The starting design is a 65-residue minibinder whose three helices lie against a mostly helical, largely hydrophobic surface of a phosphatase PAP2 family protein from Cytophagales. All structures and binding effects described here come from computation, and none is measured in the laboratory.

Target sequence: MAHHIRIILLLWLTSFPLFAQTAGDSIPTARRFPLKSFIVPATFIGGGAALLGHPTRAPFDQTGPISSADEYLRFGPYGLRVALQIAGIKPAIRLGDEIAVTVLSNVVMAGATESLKRTIHSTRPDGSDRRSFPSGHAAVAFTGAELLHQAYKHKSPWISVAGYAMATATAVLRVANNQHHWADVLAGAGIGIASVKITYAVYPVIKRKLQCRHRQPLNNT

Starting design: MSLEELIEAIKEDDPVAMVKYGFKLAKDMVREEAEESGIENVDVVLEILDEMEEFMLELAKKAEQ

Predicted structure:
């Protein structure tokens, strides 16, 4: 019954590492905006928007309210990223920069998701409120998965698969728990990924401007 | 534990093991979350993850060749 949905989710998951690898997502030393890296998240946001008004009935019979337990899975990619650093697997950027891009990515994601929730007024599948589109849990989870990807893509793209698997599980569980339509989680995933890609494109420029104001040496290390 | 096995797979640069234990970790977290929340249809979610894992394992095996 859910085979076509499963096929779509498989194509979704396998698209992330391939498109992200071709995007040139390193911290740039030249001023360029990596427009091609946004094709996948833009497609996810556009696809989610196109599915608005077509409520997806979950393939599950859901009878219970969500407890607080589903709050943890959305943070799985963040936990994995921290665990890898503790285990001595070095990320692409320094800890201070990593904290900064994490905070900035989440601010961008939260601003985008909150703005859309207040503008779209989509009704949740369980009727509980009108803040269905886009899914905040999916956006948080995919922000974390993309941050993990950016931190470790230089080492192996297969590390990213673990993060995206946890984020996809978060998205599917939101639909299974009758909290979101498929449109909501698709758009949420796209927003989360785009927020990180925007942050990685913009942050080096911001950092250089702050360093010039503080007269710090540009490359003494 | 799945996290430790994933970390070891990463240190050994073993794509197949990374996929295997990455998905195992995700599925274990889903099972724990479903137990706490009482979701009745967790098996369908796990089945979707199993299909994704199988596809990604095929890609990882090709990458080792």
């Amino acid at each position: 019954m859910a085979h076509h949905i499963r096929i779509i989710l498989l194509l979704w998951l396998t698209s992330f590492p391939l498109f992200a690898q071709t995007a040139g997502d390193s911290i740039p030393t030249a001023r360029r905006f990596p427009l091609k890296s946004f094709i996948v998240p833009a497609t996810f946001i556009g696809g989610g928007a196109a599915l608005l008004g077509h409520p997806t009935r979950a393939p599950f019979d859901q009878t219970g309210p969500i407890s607080s337990a589903d709050e943890y899975l959305r943070f799985g990619p963040y936990g994995l990223r921290v665990a890898l650093q503790i285990a001595g697997i070095k990320p692409a950027i320094r800890l201070g920069d990593e904290i900064a891009v994490t905070v900035l990515s989440n601010v961008v994601m939260a601003g985008a998701t909150e703005s859309l929730k207040r503008t779209i007024h989509s009704t949740r599948p369980d009727g509980s409120d009108r803040r269905s589109f886009p899914s905040g849990h999916a956006a948080v989870a995919f922000t974390g998965a993309e941050l993990l990807h950016q931190a470790y893509k230089h080492k192996s793209p297969w590390i990213s698969v673990a993060g995206y698997a946890m984020a996809t599980a978060t998205a599917v569980l939101r639909v299974a728990n009758n909290q979101h339509h498929w449109a909501d989680v698709l758009a949420g995933a796209g927003i989360g990924i785009a927020s990180v890609k925007i942050t990685y494109a913009v942050y080096p420029v911001i950092k250089r401007k702050l360093q010039c104001r503080h007269r710090q040496p540009l490359n003494n290390t | 534990m799945s996290l430790e096995e994933l970390i070891e797979a990463i240190k050994e640069d073993d794509p197949v093991a990374m996929v295997k234990y990455g998905f195992k970790l995700a599925k274990d977290m889903v099972r724990e979350e479903a137990e706490e929340s009482g979701i009745e249809n967790v098996d369908v979610v796990l089945e979707i993850l199993d299909e994704m894992e199988e596809f990604m394992l095929e890609l990882a095996k090709k990458a080792e060749q």

The binder's first helix rests on target Leu80, Ala83, Leu84, Ala87 and Ile89. Its second runs from target Trp158 past Ala165 and Met166 to Leu73 and Asp70, and the following loop reaches target Phe60, Thr63 and Asn177. The third helix returns past target Val172 and Ala169 to Trp158, also meeting the target's N-terminal helix, where binder Glu47 and Glu51 form salt bridges with Arg6. This design is the first running best.

## Candidate 1: K11M

Binder Lys11, in the first helix, lies against target Ile89. K11M keeps a long side chain but removes its charge. The mutation is predicted to destabilize the complex severely, and the starting design stays. No reliable bound arrangement emerges. Methionine should also be able to pack against isoleucine, so this contact does not explain the loss.

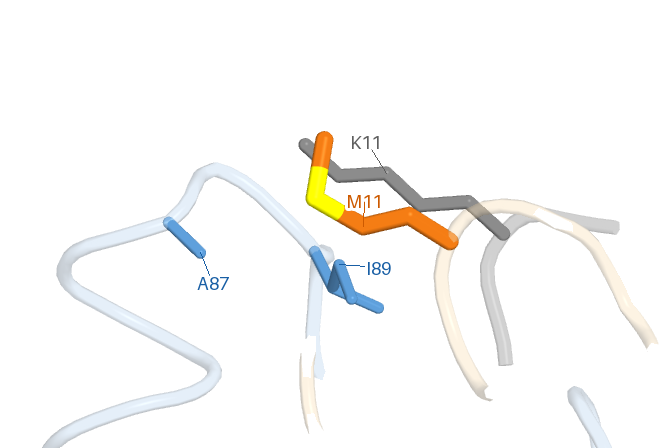
K11M is shown near target Ala87 and Ile89, with the old side chain in gray, the new one in orange and target residues in blue. Only one of the repeated predictions is pictured each time, with dashes for its possible hydrogen bonds; the description keeps to bonds found in a majority of the models.

## Candidate 2: G22A

G22A adds a methyl group to binder Gly22, which only grazes target Ala162 from the second helix. This is expected to hurt badly and is not kept. The binder can no longer be placed with confidence. The two helices probably approach so closely here that even a methyl group holds them apart.

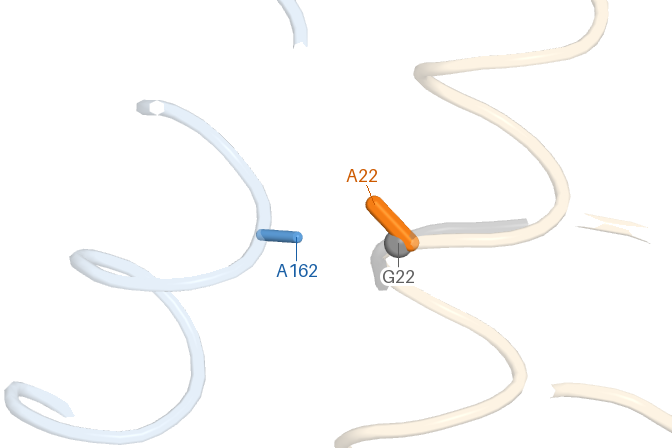
G22A is shown beside target Ala162.

## Candidate 3: V30N and F55E

V30N puts an amide at binder Val30, which lightly touches target Leu73 and Ala169. F55E puts an acid at binder Phe55, which rests on target Thr14. The pair underperforms the running best in silico by a wide margin, leaving no dependable model of the contacts. Burying polar groups in place of hydrophobic ones is a plausible cost, though either mutation could be responsible.

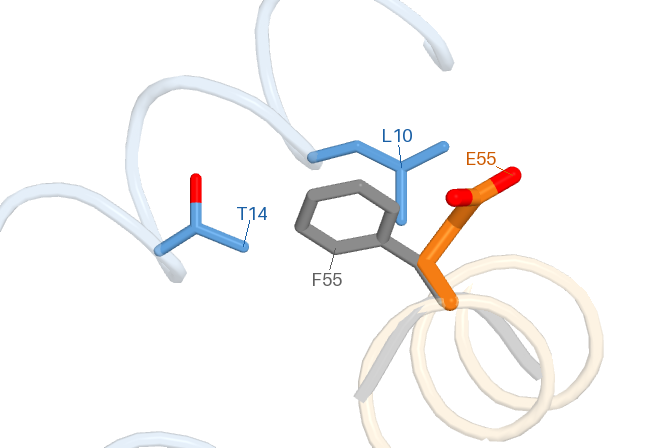
F55E is laid onto the earlier design's pose, with target Leu10 and Thr14.

## Candidate 4: I48Q and A60W

In the third helix, binder Ile48 contacts target Arg6, Leu9 and Val172, while binder Ala60 sits against target Trp158. Together, I48Q and A60W are predicted to impair binding greatly, and both are dropped. Where the binder sits becomes uncertain. Glutamine may suit the mostly nonpolar site poorly, or tryptophan may crowd the target's own indole ring.

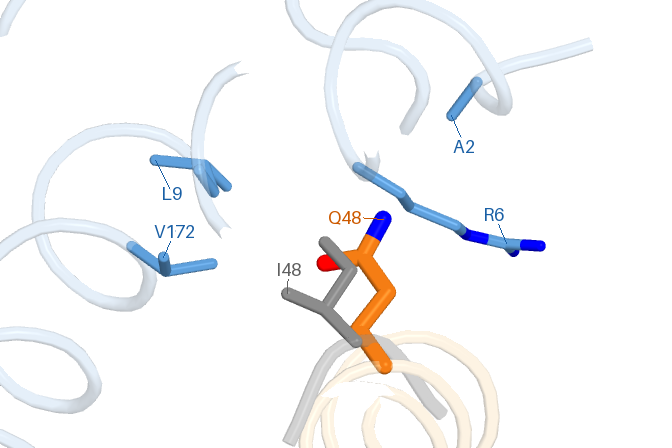
I48Q is overlaid on the earlier design's pose, among target Ala2, Arg6, Leu9 and Val172.

## Candidate 5: V30R and E51A

V30R places a long, charged side chain at binder Val30, close to target Leu73 and Ala169. E51A trims binder Glu51, which touches target Leu10 and pairs with target Arg6. The combination is predicted to be strongly deleterious, so the running best stands. No trustworthy complex is obtained. An arginine confined among hydrophobic residues, a lost salt bridge, or both could account for this.

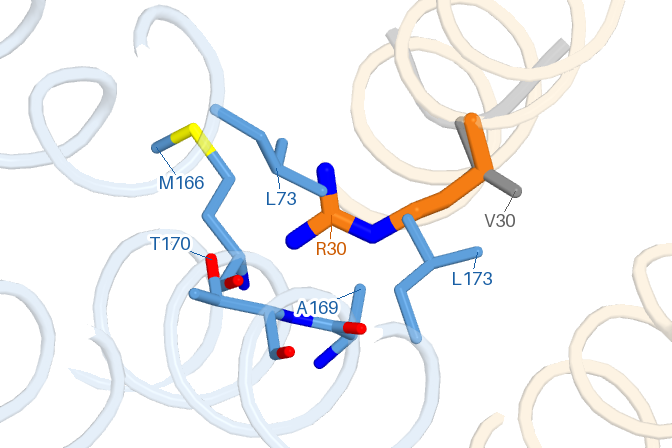
V30R is laid onto the earlier design's pose, near target Leu73, Met166, Ala169 and Leu173.

## Candidate 6: A26Y and N41L

Binder Ala26, in the second helix, nestles against target Ala165 and Met166, and binder Asn41, in the loop, contacts target Phe60. A26Y with N41L is predicted to destabilize the complex sharply, and neither is retained. The new contacts cannot be assigned. A tyrosine ring in a space that fits alanine is the likelier problem, but the loop mutation is not tested separately.

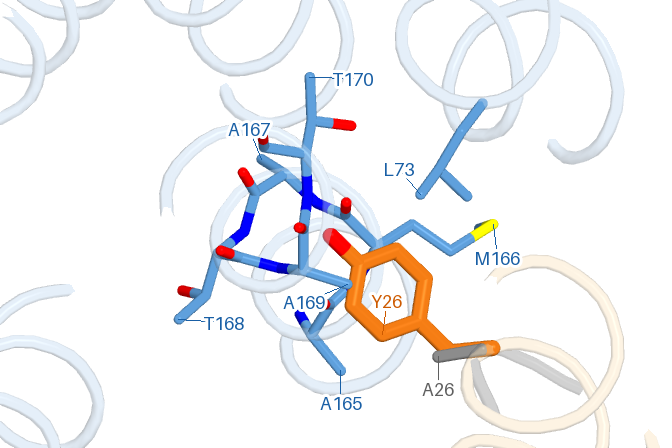
A26Y is superimposed on the earlier design's pose, with target Leu73 and Ala165 through Thr170.

## Candidate 7: I10Y and V45M

Binder Ile10 reaches from the first helix into a cluster of target Leu84, Ile89, Lys155 and Ile159. Binder Val45, in the third, meets target Val172 and Leu173. Enlarging both through I10Y and V45M is expected to hurt considerably, and the starting design remains. The model settles on no convincing placement, perhaps because one or both sites lack room for the extra bulk.

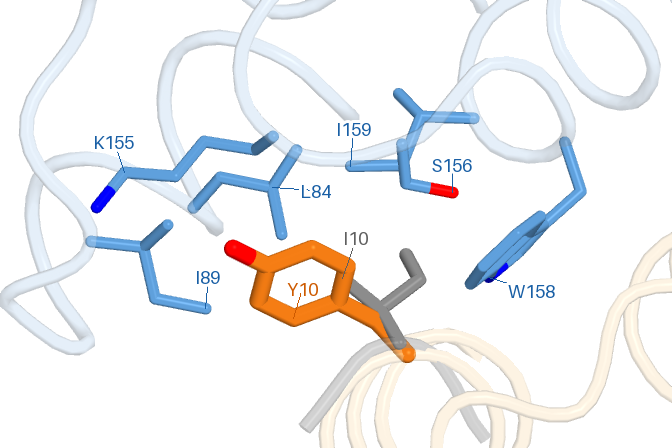
I10Y is shown among target Leu84, Ile89, Lys155, Trp158 and Ile159.

## Candidate 8: M56F

M56F introduces an aromatic ring at binder Met56, which touches target Trp158 and Val161 from the third helix. The mutation is predicted to be neutral and is not carried forward. Phe56 still contacts target Val161 and exchanges Trp158 for Leu13. One hydrophobic contact appears to compensate for the other.

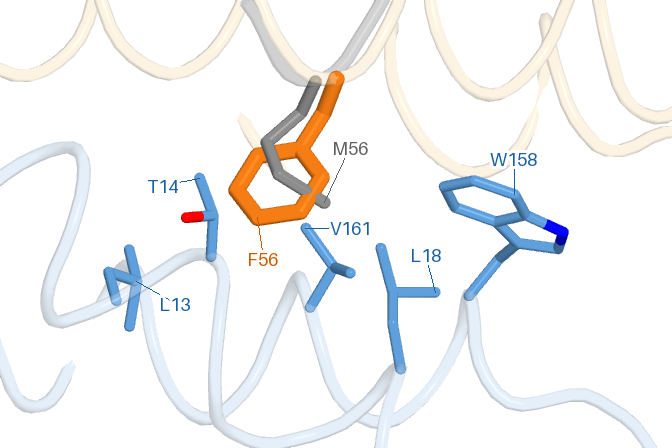
M56F is shown with target Leu13, Thr14, Leu18, Trp158 and Val161.

## Candidate 9: E33A and I48V

E33A removes the acid of binder Glu33, which touches target Ala69 and Asp70 and hydrogen-bonds to the Asp70 backbone, close to that residue's negative charge. I48V shortens binder Ile48 beside target Arg6, Leu9 and Val172. The pair is predicted to improve binding, and both mutations enter the running best.

Binder Ala33 keeps only target Ala69, binder Val48 keeps target Leu9 and Val172, and binder Val30 now settles against target Leu73. Relief of charge repulsion in this arrangement may outweigh the lost hydrogen bond, while valine preserves hydrophobic packing. Neither mutation can be credited alone.

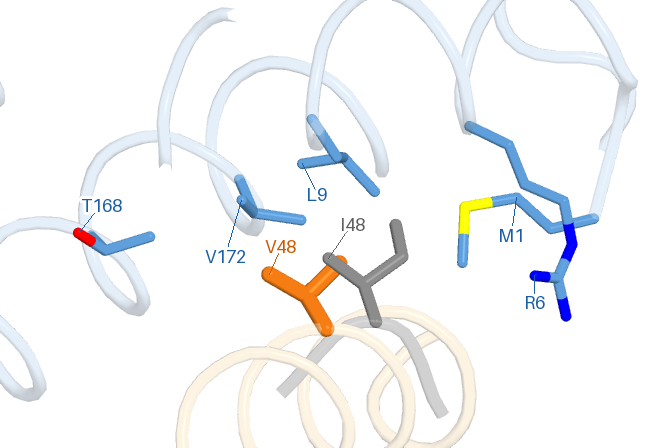
I48V is shown with target Met1, Arg6, Leu9, Thr168 and Val172.

## Candidate 10: V44K and L49R

V44K and L49R add positive charges to the third helix, where binder Val44 contacts target Phe60 and binder Leu49 covers target Ala165 and Ala169. In silico, this candidate greatly underperforms the new running best and is set aside. Its bound position is unresolved. These nonpolar partners offer nothing to offset a buried charge, which is a likely cost at either position.

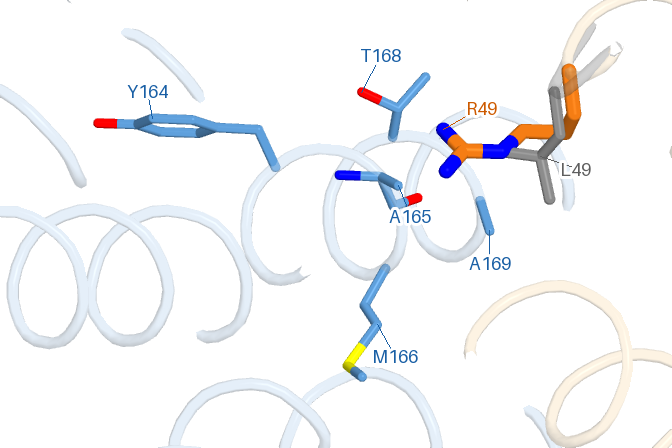
L49R is laid onto the earlier design's pose, near target Tyr164, Ala165, Thr168 and Ala169.

## Candidate 11: A33I and M56Y

In the running best, binder Ala33 touches target Ala69 and binder Met56 touches target Trp158. A33I with M56Y is expected neither to help nor to hurt, so neither is adopted. Ile33 stays on target Ala69, Tyr56 shifts to target Leu18 and Val161, and binder Val30 loses its contact with target Leu73. Both positions seem to accept larger side chains, although opposing effects could be cancelling.

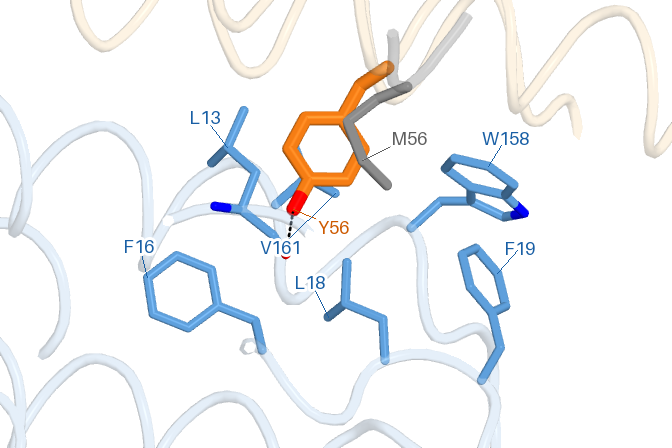
M56Y is shown among target Leu13, Phe16, Leu18, Trp158 and Val161.

## Candidate 12: L49A

L49A cuts binder Leu49 back to a methyl group opposite target Ala165 and Ala169. On its own, the mutation is predicted to be highly deleterious, and leucine stays. No credible docked structure results. The target's small alanines probably leave a hollow that leucine fills and another alanine cannot.

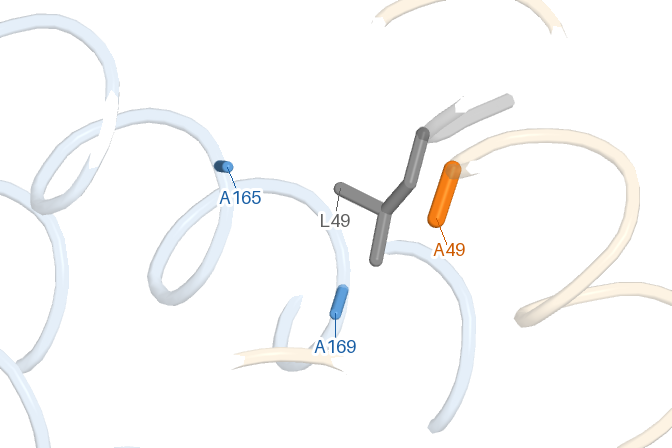
L49A is shown facing target Ala165 and Ala169.

## Candidate 13: E40K

E40K reverses a charge in the loop. Binder Glu40 hydrogen-bonds to target Thr63 in the starting design but has no consistent partner in the running best. The mutation is predicted to stabilize the complex and is carried forward with E33A and I48V. Lys40 forms a hydrogen bond to target Asn177 through its backbone. Since that bond does not use the side chain, the benefit may come from a change in how the loop sits.

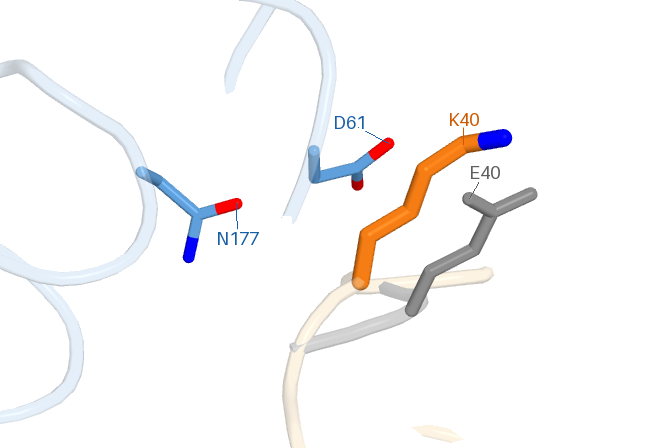
E40K is shown with target Asp61 and Asn177.

## Candidate 14: A33E and V45A

A33E restores glutamate at binder Ala33, which by now rests on target Leu73. V45A shrinks binder Val45, currently against target Ala169, Val172 and Leu173. This candidate outperforms the running best in silico and replaces it.

Binder Glu33 now touches target Glu71 and hydrogen-bonds to the backbone of Tyr72 and Leu73, without its earlier close approach to Asp70. Binder Ala45 retains target Leu173, and binder Val44 gains target Ala176. Glutamate may be useful here when it can reach backbone groups clear of the like charge, and alanine may let the third helix sit closer. Their contributions are not separated.

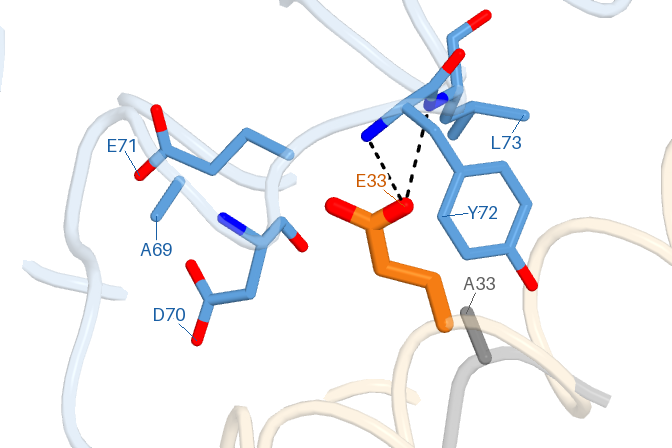
A33E is shown alongside target Ala69 through Leu73.

## Candidate 15: E32Q and L49F

E32Q neutralizes binder Glu32, a second-helix residue with no lasting target contact. L49F enlarges binder Leu49 over target Ala165 and Ala169. The two are predicted to impair binding severely and are not kept. The model gives no reliable interface. A rigid ring may fit the leucine's space poorly, though an effect of E32Q cannot be excluded.

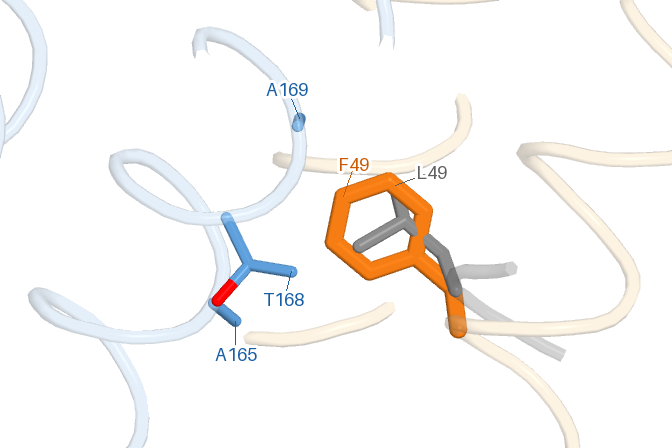
L49F is shown with target Ala165, Thr168 and Ala169.

## Candidate 16: I10A and S37F

I10A shortens binder Ile10 amid target Leu84, Ile89, Lys155 and Ile159. S37F adds a ring at binder Ser37, which just brushes target Asp70 from the second helix. These mutations are expected to hurt a great deal, leaving the running best unchanged. No well-defined complex emerges. Emptying the hydrophobic cluster is a reasonable explanation, as is crowding the target's acidic loop with phenylalanine.

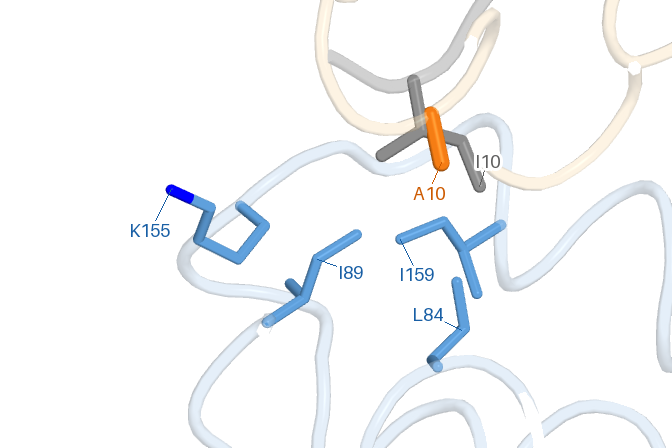
I10A is shown among target Leu84, Ile89, Lys155 and Ile159.

## The overall best

Candidate 14 is the overall best and far outperforms the starting design in silico, with a confidently modelled interface. Because position 33 returns to glutamate, it differs from the start only by E40K, V45A and I48V.

Final design: MSLEELIEAIKEDDPVAMVKYGFKLAKDMVREEAEESGIKNVDVALEVLDEMEEFMLELAKKAEQ

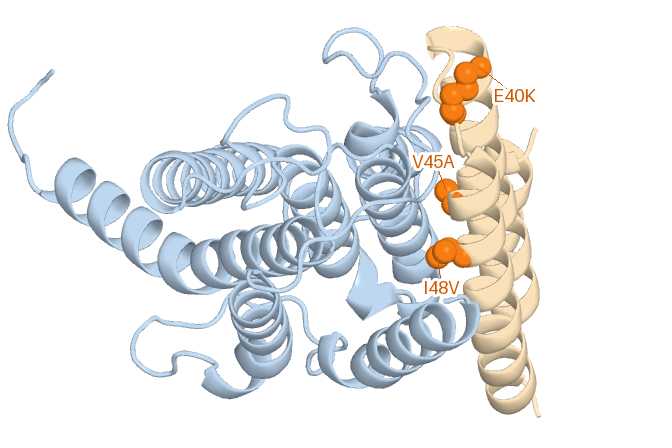
The whole final complex is shown with the target in pale blue, the binder in pale orange and the side chains that differ from the start as orange spheres.

## What this target wants from a binder

The predictions favor a closely fitted hydrophobic face. Binder Ile10 occupies the cluster around target Leu84 and Ile159, while binder Pro15, Met18, Val19, Met56, Leu59 and Ala60 surround target Trp158. Opposite target Ala162, Ala165 and Ala169, size appears critical: single mutations support glycine at binder position 22 and leucine at 49. Paired mutations suggest, less firmly, alanine at 26 and 45 and valine at 30 and 48. Position 56 accepts aromatic rings without predicted gain.

Around that face, the favored polar contacts often involve backbone. Binder Glu33 bonds to the main chain of target Tyr72 and Leu73, and binder Lys40 and Asn41 tie the loop to target Asn177. Binder Lys11, strongly preferred over methionine, bonds to the backbone of target Ala87 in the final model, and binder Glu51 keeps its salt bridge with target Arg6.

The predictions disfavor adding a side chain at binder position 22 or cutting back Leu49. With the caution that paired mutations require, they also argue against charged or polar groups at 30, 44, 48, 49 and 55, large rings at 10, 26, 37, 49 and 60, and shrinking Ile10.